# Interface variants of a minibinder against TsaE

The target is the tRNA threonylcarbamoyladenosine biosynthesis protein TsaE from the PVC group: MTGSYEVSSVEETWALAKTFAATLRPGDVVCLEGDLGAGKTTFTQGLAAALGVKGRVTSPTFCIVQEHAGAQEPVKLLVHMDLYRLKGAGDVEAIGWEDYLARGAVLVVEWPDRAGELVPATAKHIRFEHAPGNEESRKVTFI

The starting design is an 86-residue minibinder: GAELVAAFRSILELDINQAVNLFERRLPRESREPAAEALRRAAEVVVNVFAEEFGLSDDERQRLLEYAMEYVEQQMEEVERRRAAQ

Here is the predicted structure of the unmutated complex.
């Protein structure tokens, strides 16, 4: 999946995430890039739903790592990491990066620069930008 | 204040619990001490992130770190107790 897509609602962002979810395989790393509020978390919610994650993803205010058990093959575990506040690859290793990949998780990573060389060359990169239009308008670019 | 620290504790435990799960998974494959050290390091990372995010003083950070280490030790004992009962 490649190219740029414009979305103007949460529902459209979720639809795009559903299409992307079909391309995922265990052990994939998905790097979400873009400013705060540009749609990364909304996209992650849609991705989790598309993979069959059930129940409450009731994060308190801030969680560094969230595990989401997927119900549907081939991806049975989705792990969402927000690395914004980590100092570098050493911290990222400490929170279980390698262990999750060894379990066949798909890692969805916000602020992937903090992971440095841990990010594999095969990682999938998605850029989120605010777009002209209404307050919910976003441009999503699959690289 | 005190109310922020109490709420922060709840959030801290959620992140630490993910690291406890990793500790439990490592035990069949690793000796205890390397897995325990990894868990303690993860807890320290979590504390430092939260202290920076909420602008905690050095004293508040240290108290939270002491709490986190006590919590980690309790969780490791619980994991080991469950494994011994199997």
């Amino acid at each position: 999946m490649t190219g740029s897509y414009e979305v103007s609602s949460v529902e459209e962002t979720w639809a795009l995430a559903k299409t992307f979810a079909a391309t995922l395989r265990p052990g994939d790393v998905v790097c979400l890039e873009g400013d705060l509020g540009a749609g990364k978390t909304t996209f992650t919610q849609g991705l989790a739903a598309a993979l069959g994650v059930k129940g409450r993803v009731t994060s308190p205010t801030f969680c560094i790592v969230q595990e989401h058990a997927g119900a549907q093959e081939p991806v049975k575990l989705l792990v969402h990491m927000d690395l914004y506040r980590l100092k570098g690859a050493g911290d990222v290793e400490a929170i279980g990066w390698e262990d999750y990949l060894a379990r066949g998780a798909v890692l969805v990573v916000e602020w992937p620069d903090r992971a440095g060389e841990l990010v594999p060359a095969t990682a999938k990169h998605i850029r989120f930008e605010h777009a002209p239009g209404n307050e919910e308008s976003r441009k999503v670019t699959f690289i | 204040g005190a109310e922020l620290v109490a709420a922060f504790r709840s959030i801290l435990e959620l992140d630490i619990n993910q690291a406890v799960n990793l500790f439990e998974r490592r035990l069949p494959r690793e000796s205890r001490e390397p897995a325990a050290e990894a868990l303690r390091r993860a807890a320290e990372v979590v504390v430092n992130v939260f202290a920076e995010e909420f602008g905690l003083s050095d004293d508040e950070r240290q108290r939270l770190l002491e709490y986190a280490m006590e919590y980690v030790e309790q969780q490791m004992e619980e994991v080991e107790r469950r494994r011994a009962a199997q």

The site comprises a target loop bearing Phe62, Cys63 and Ile64, a strand bearing Val65 and Glu67, a loop from Arg85 to Lys87, and a mostly helical stretch from Asp91 to Arg103. The binder meets it with helices 1 and 2.

All structures and outcomes here are computational predictions, untested by experiment. Each mutant is made from and compared with the reference, the best design so far. Residues below belong to the binder unless assigned to the target.

## Polar positions on the two helices

Arg26Ala gives a predicted loss. In helix 1, Arg26 forms a salt bridge with target Asp99, which alanine cannot replace. The mutant has no reliable placement on the target, plausibly for want of this charge pair.

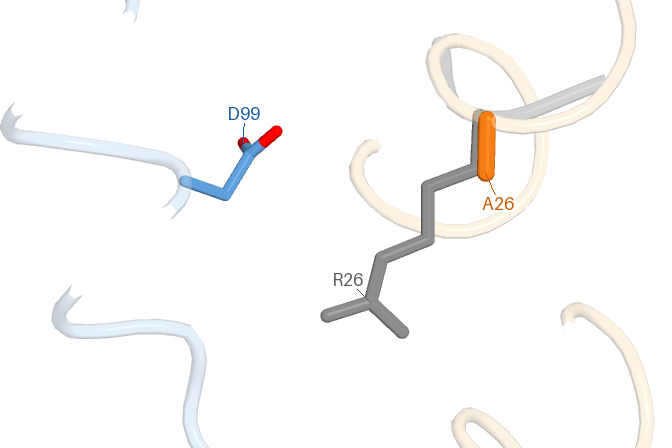
Arg26Ala beside target Asp99, with the old side chain in gray, the new one in orange and the target in blue. Each close-up shows one of several predicted models, with close polar atoms joined by dashes; only those that persist from model to model count as bonds in the text.

Asn21Asp is predicted to destabilize the complex. Asn21, in helix 1, only grazes target Glu67. The mutant's position is uncertain, but a new carboxylate near that glutamate could be repelled.

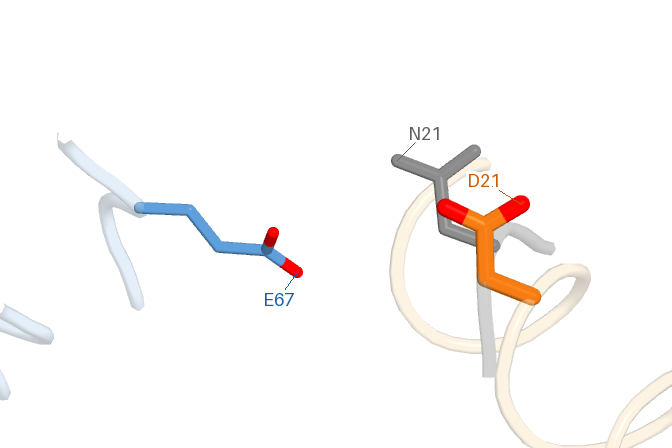
Asn21Asp with target Glu67.

With Arg41Tyr, the modelled interface deteriorates sharply. Arg41 of helix 2 rests on target Ala94, and no dependable arrangement emerges with tyrosine. A rigid ring may fit poorly where a flexible, charged chain lies.

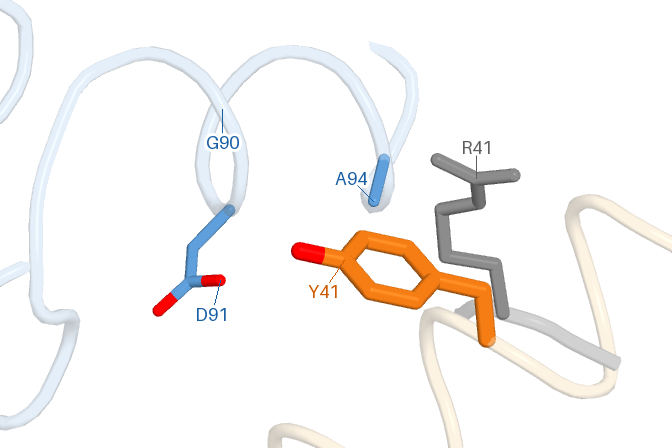
Arg41Tyr laid onto the reference pose, with target Gly90, Asp91 and Ala94.

Asn21Tyr produces a predicted loss. A bulky ring replaces the small amide at the edge of target Glu67, and its contacts are unresolved. Since aspartate also loses, this position may prefer a compact, neutral residue.

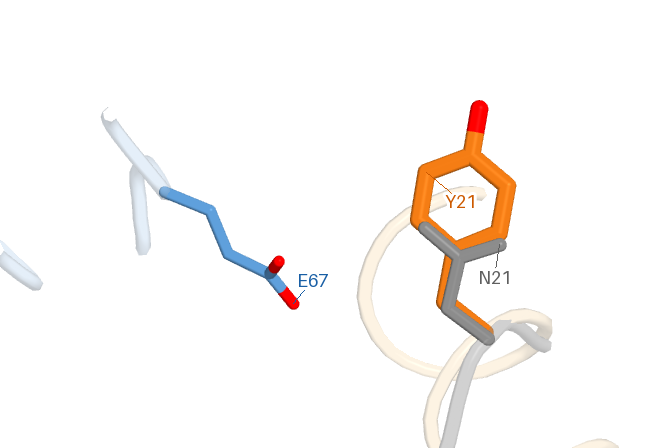
Asn21Tyr with target Glu67.

## Around the target's Phe62 and Arg85 loops

Arg25Tyr, Val49Met and Glu52Gln together leave predicted stability about the same. In helix 2, Met49 keeps valine's contacts with target Ile64 and Arg85 and adds target Phe62. Leu22 and Phe23 also gain packing on target Gly96. However, position 25 in helix 1 and position 52 in helix 2 lose their salt bridges to target Glu67 and Lys87, respectively, and Asp15 loses its hydrogen bond to the target Ile64 backbone. Added packing may offset the polar losses, and the reference is retained.

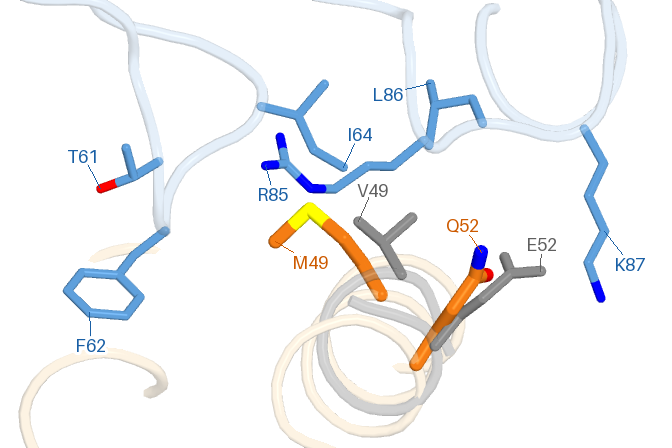
Val49Met and Glu52Gln among target Phe62, Ile64, Arg85 and Lys87.

Val46Glu brings a large predicted loss. Val46, in helix 2, sits against target Ile64. The mutant cannot be placed with confidence, probably because burying a charge against this hydrocarbon side chain is costly.

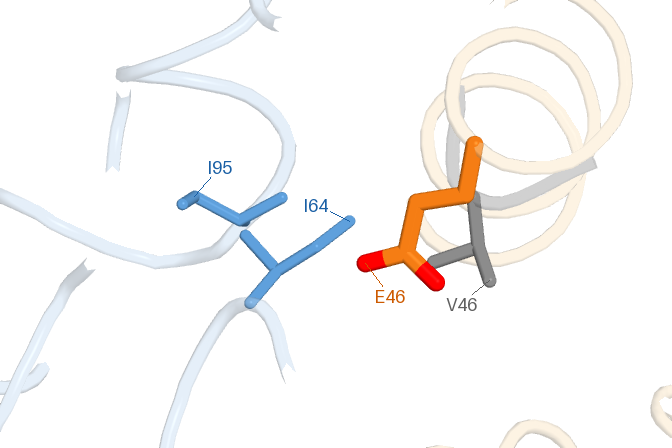
Val46Glu laid onto the reference pose, with target Ile64 and Ile95.

Combining Phe50Tyr, Glu52Met and Phe54Asn is predicted to destabilize the complex. In helix 2, Phe54 lies against target Phe62, Phe50 brushes it, and Glu52 pairs with target Lys87. The new contacts are uncertain. Losing aromatic packing or the charge pair could each matter, but the effects cannot be separated.

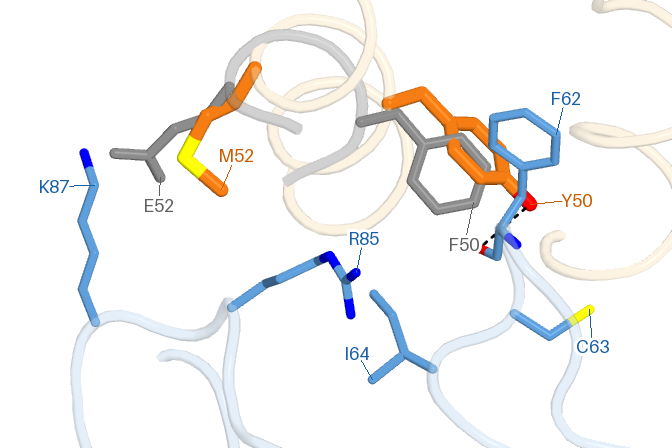
Glu52Met and Phe50Tyr with target Phe62, Arg85 and Lys87.

With Asp15Gly, Arg26Lys and Arg41Met, the modelled interface deteriorates. Asp15, in helix 1, contacts target Cys63 and hydrogen-bonds to the target Ile64 backbone, while the arginines meet target Asp99 and Ala94. Glycine removes the bonding side chain and may loosen the helix, although the mutant's geometry is unsettled and any of the changes could contribute.

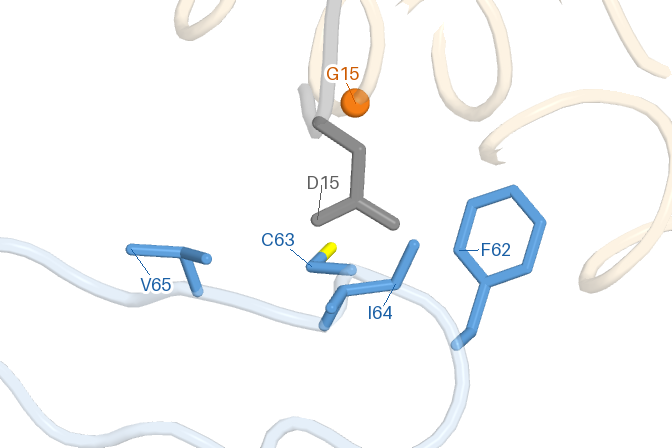
Asp15Gly beside target Phe62, Cys63, Ile64 and Val65.

Val49Asp results in a predicted loss. Valine nestles against target Ile64 and Arg85. Aspartate could in principle pair with the arginine, but no trustworthy complex emerges, suggesting that nonpolar packing matters more here.

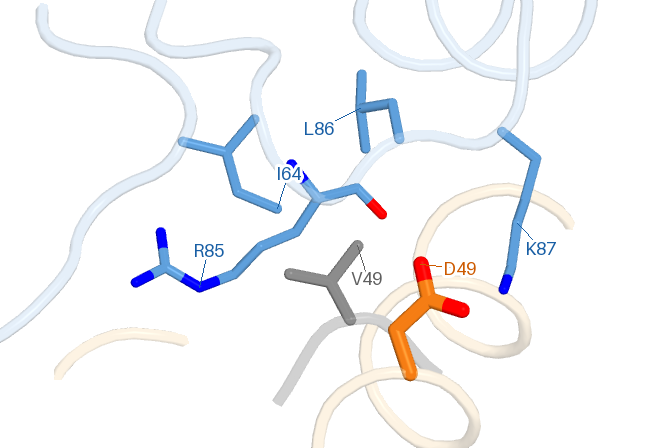
Val49Asp laid onto the reference pose, with target Ile64, Arg85, Leu86 and Lys87.

Val45Phe is predicted to destabilize the complex strongly. Val45, in helix 2, abuts target Asp91. The mutant's orientation is unclear, and the much larger ring may keep the helix from seating.

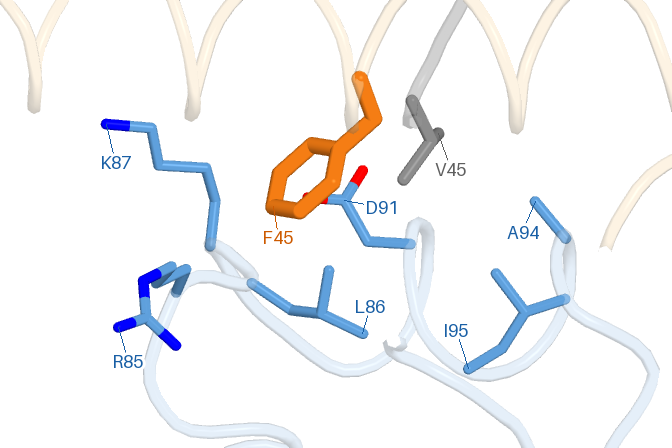
Val45Phe laid onto the reference pose, with target Asp91, Ala94 and Ile95.

## The target strand and helical stretch

With Gln18Pro, the modelled interface improves, and this mutant becomes the reference. In helix 1, Gln18 contacts target Glu67, whereas proline touches both Val65 and Glu67 of the target. Arg41 loses its contact with target Ala94. Proline often strains a helix, but here its compact ring appears to suit the strand surface.

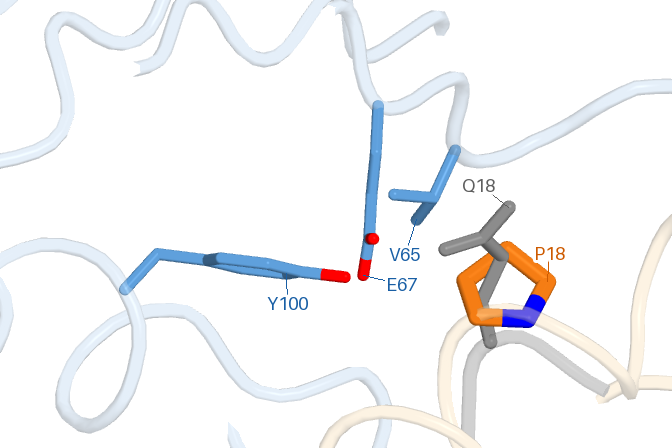
Gln18Pro with target Val65, Glu67 and Tyr100.

Leu22Phe gives a predicted loss. Leu22, in helix 1, lies against target Asp99 and Tyr100. Phenylalanine keeps the former but trades the latter for target Gly96, and Arg25 loses its salt bridge to target Glu67. Although Arg41 regains target Ala94, the ring seems to disturb the local fit.

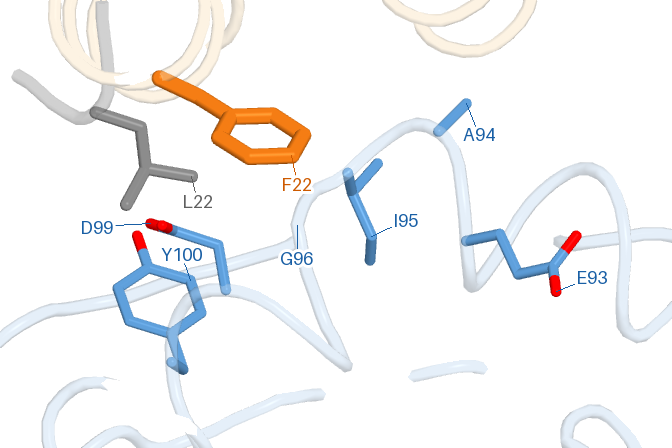
Leu22Phe with target Gly96, Asp99 and Tyr100.

Leu22Glu, Ala38Asp and Val45Trp together cause a large predicted loss. Acids replace the leucine on target Asp99 and Tyr100 and a helix 2 alanine skimming target Ala94, while tryptophan replaces the valine on target Asp91. No reliable arrangement results. Charge repulsion and crowding are both plausible, the latter echoing Val45Phe.

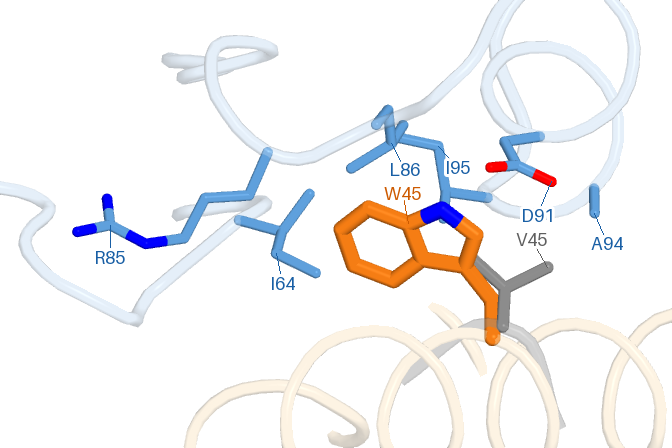
Val45Trp laid onto the reference pose, with target Ile64, Asp91 and Ile95.

Arg26Lys is predicted to destabilize the complex. The salt bridge to target Asp99 disappears, lysine finds no lasting partner, and Leu22 loses target Tyr100. Together with Arg26Ala, this suggests that arginine's reach and branched guanidinium group matter beyond its charge.

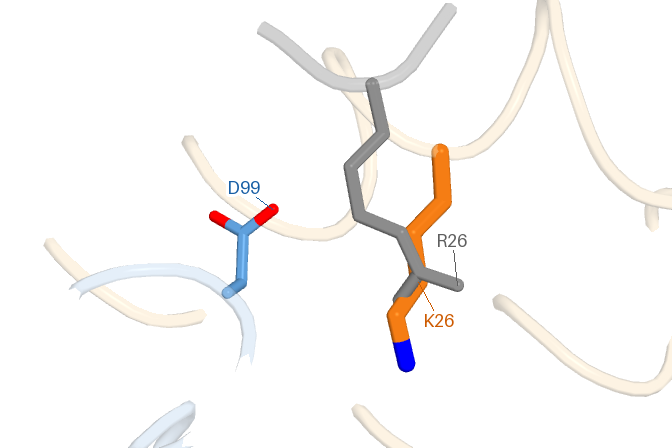
Arg26Lys with target Asp99.

Arg25Tyr, Val49Ile and Glu53Tyr are predicted to be roughly neutral together, so the reference stands. Tyr25 stays against target Arg103, and Tyr53, in helix 2, against target Phe62 and Arg85, but the salt bridges to target Glu67 and Arg85 are gone. Ile49 adds contacts with target Phe62 and Leu86. Broader packing may again balance lost charge pairs.

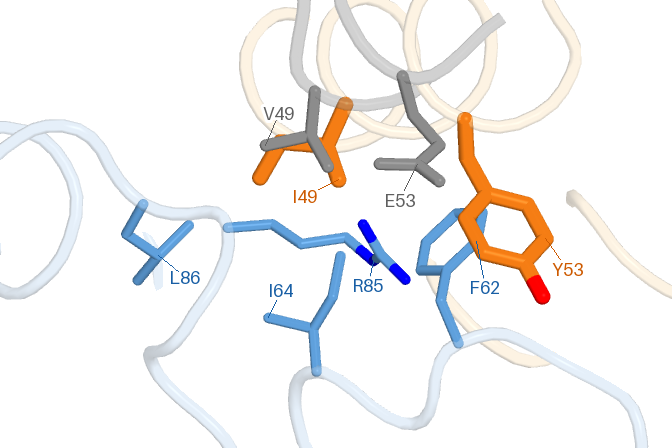
Val49Ile and Glu53Tyr with target Phe62, Ile64, Arg85 and Leu86.

With Pro18Met, Leu22Met and Ala38Tyr, the modelled interface deteriorates. In the reference, Pro18 meets the target strand, Leu22 meets target Asp99 and Tyr100, and Ala38 just reaches target Ala94. Longer side chains may spoil this fit, but the mutant's contacts are too uncertain to explain the result.

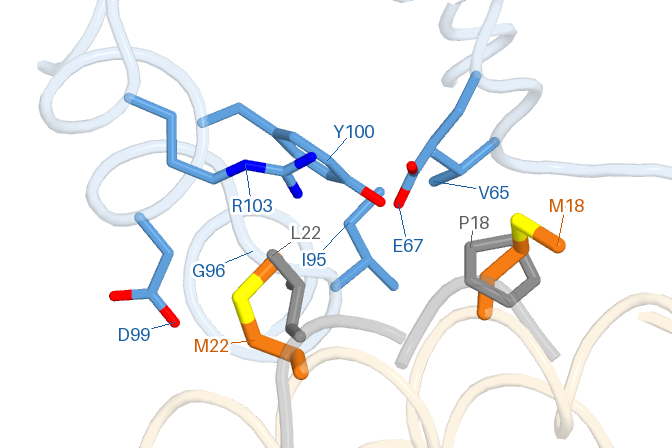
Leu22Met and Pro18Met with target Val65, Glu67, Asp99 and Tyr100.

Arg25Trp brings a large predicted gain and joins Pro18 in the reference. Arg25 pairs with target Glu67 but also lies against the like-charged target Arg103. Tryptophan gives up the salt bridge and spreads over target Asp99, Ala102 and Arg103. The Pro18 backbone gains a hydrogen bond to target Tyr100, while Asn21 and Leu22 settle against target Glu67 and Gly96, respectively. Relief of repulsion probably helps. Tyrosine removes the charge too, yet gives no net gain in either combination, so the larger indole may also matter.

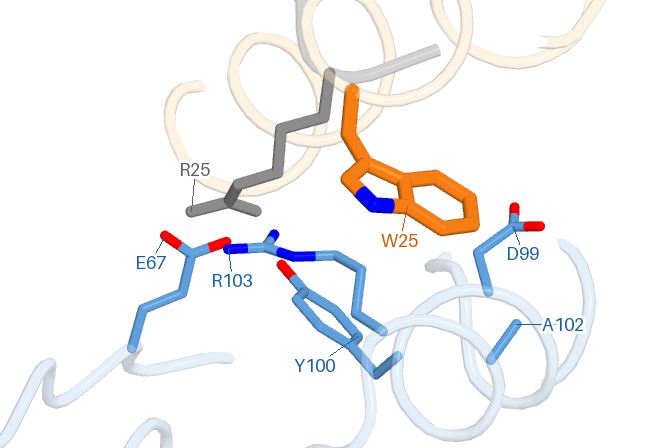
Arg25Trp with target Glu67, Asp99, Tyr100, Ala102 and Arg103.

## Salt bridges and the target loop backbone

Arg26Lys, Val49Arg and Glu53Gln are predicted to destabilize the complex greatly. They alter the partners of target Asp99 and Arg85 and put a positive charge where valine meets target Ile64 and Arg85. The resulting placement is unreliable. Arg26Lys is already unfavorable alone, and repulsion from target Arg85 may add to the cost.

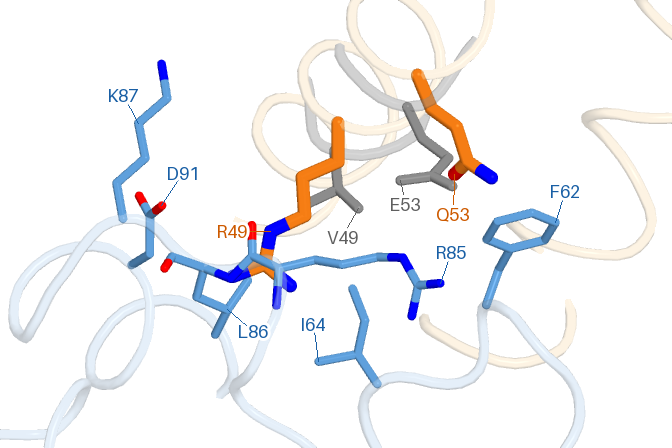
Val49Arg and Glu53Gln laid onto the reference pose, with target Phe62, Ile64 and Arg85.

Asp15Asn, Phe50Val and Glu52Asp are predicted to stabilize the complex, and all are carried forward. Asp15 hydrogen-bonds to the target backbone at Ile64, whereas Asn15 does so at both Phe62 and Ile64, perhaps because an amide can donate as well as accept. Val50 still touches target Phe62, and Asp52 preserves the salt bridge to target Lys87. Leu14 and Val49 gain contacts with target Cys63 and Phe62, respectively, while Val45 loses target Ile95. The added backbone bonding is a plausible cause, but no mutant isolates it.

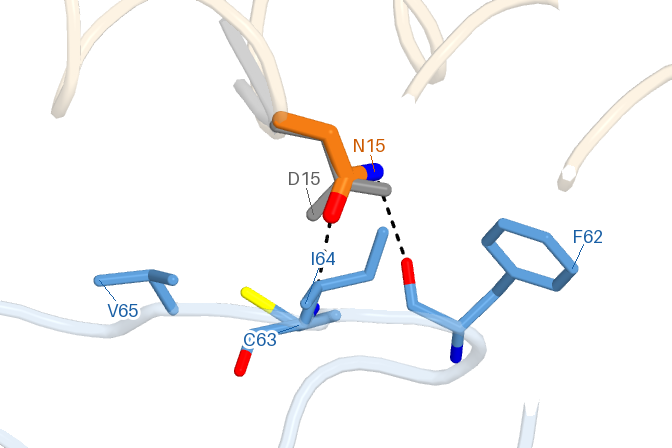
Asp15Asn with target Phe62, Cys63, Ile64 and Val65.

## The whole interface

The best design overall combines Asp15Asn, Gln18Pro, Arg25Trp, Phe50Val and Glu52Asp. It shows a large predicted gain over the start, and its interface is modelled with confidence.

Its sequence is: GAELVAAFRSILELNINPAVNLFEWRLPRESREPAAEALRRAAEVVVNVVADEFGLSDDERQRLLEYAMEYVEQQMEEVERRRAAQ

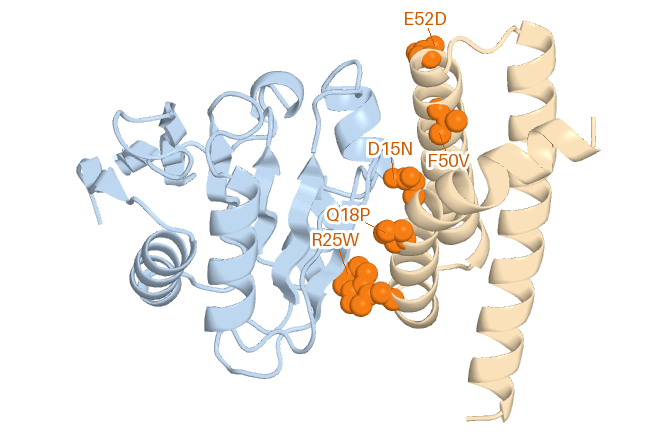
The final complex, with the target in pale blue, the binder in pale orange and side chains that differ from the start as orange spheres.

On helix 1, the predictions favor a side chain that hydrogen-bonds to the target loop backbone at position 15, proline at 18 and a small neutral amide at 21 against the target strand, and leucine at 22 against target Tyr100. They also favor a broad aromatic ring at 25 over target Ala102 and Arg103, and arginine at 26 to reach target Asp99.

On helix 2, they favor compact nonpolar residues at 45, 46 and 49, although methionine and isoleucine at 49 are tolerated in combinations. Val49, Val50 and Phe54 join Ile11 of helix 1 around target Phe62, while acids at 52 and 53 pair with target Lys87 and Arg85.

The predictions disfavor acids at 21, 46 and 49, the aromatic replacements tried at 21, 22, 41 and 45, and alanine or lysine at 26. Overall, they point to a binder that covers target Phe62 and Ile64 with nonpolar side chains, complements the surrounding charges, and avoids placing a positive charge against target Arg103.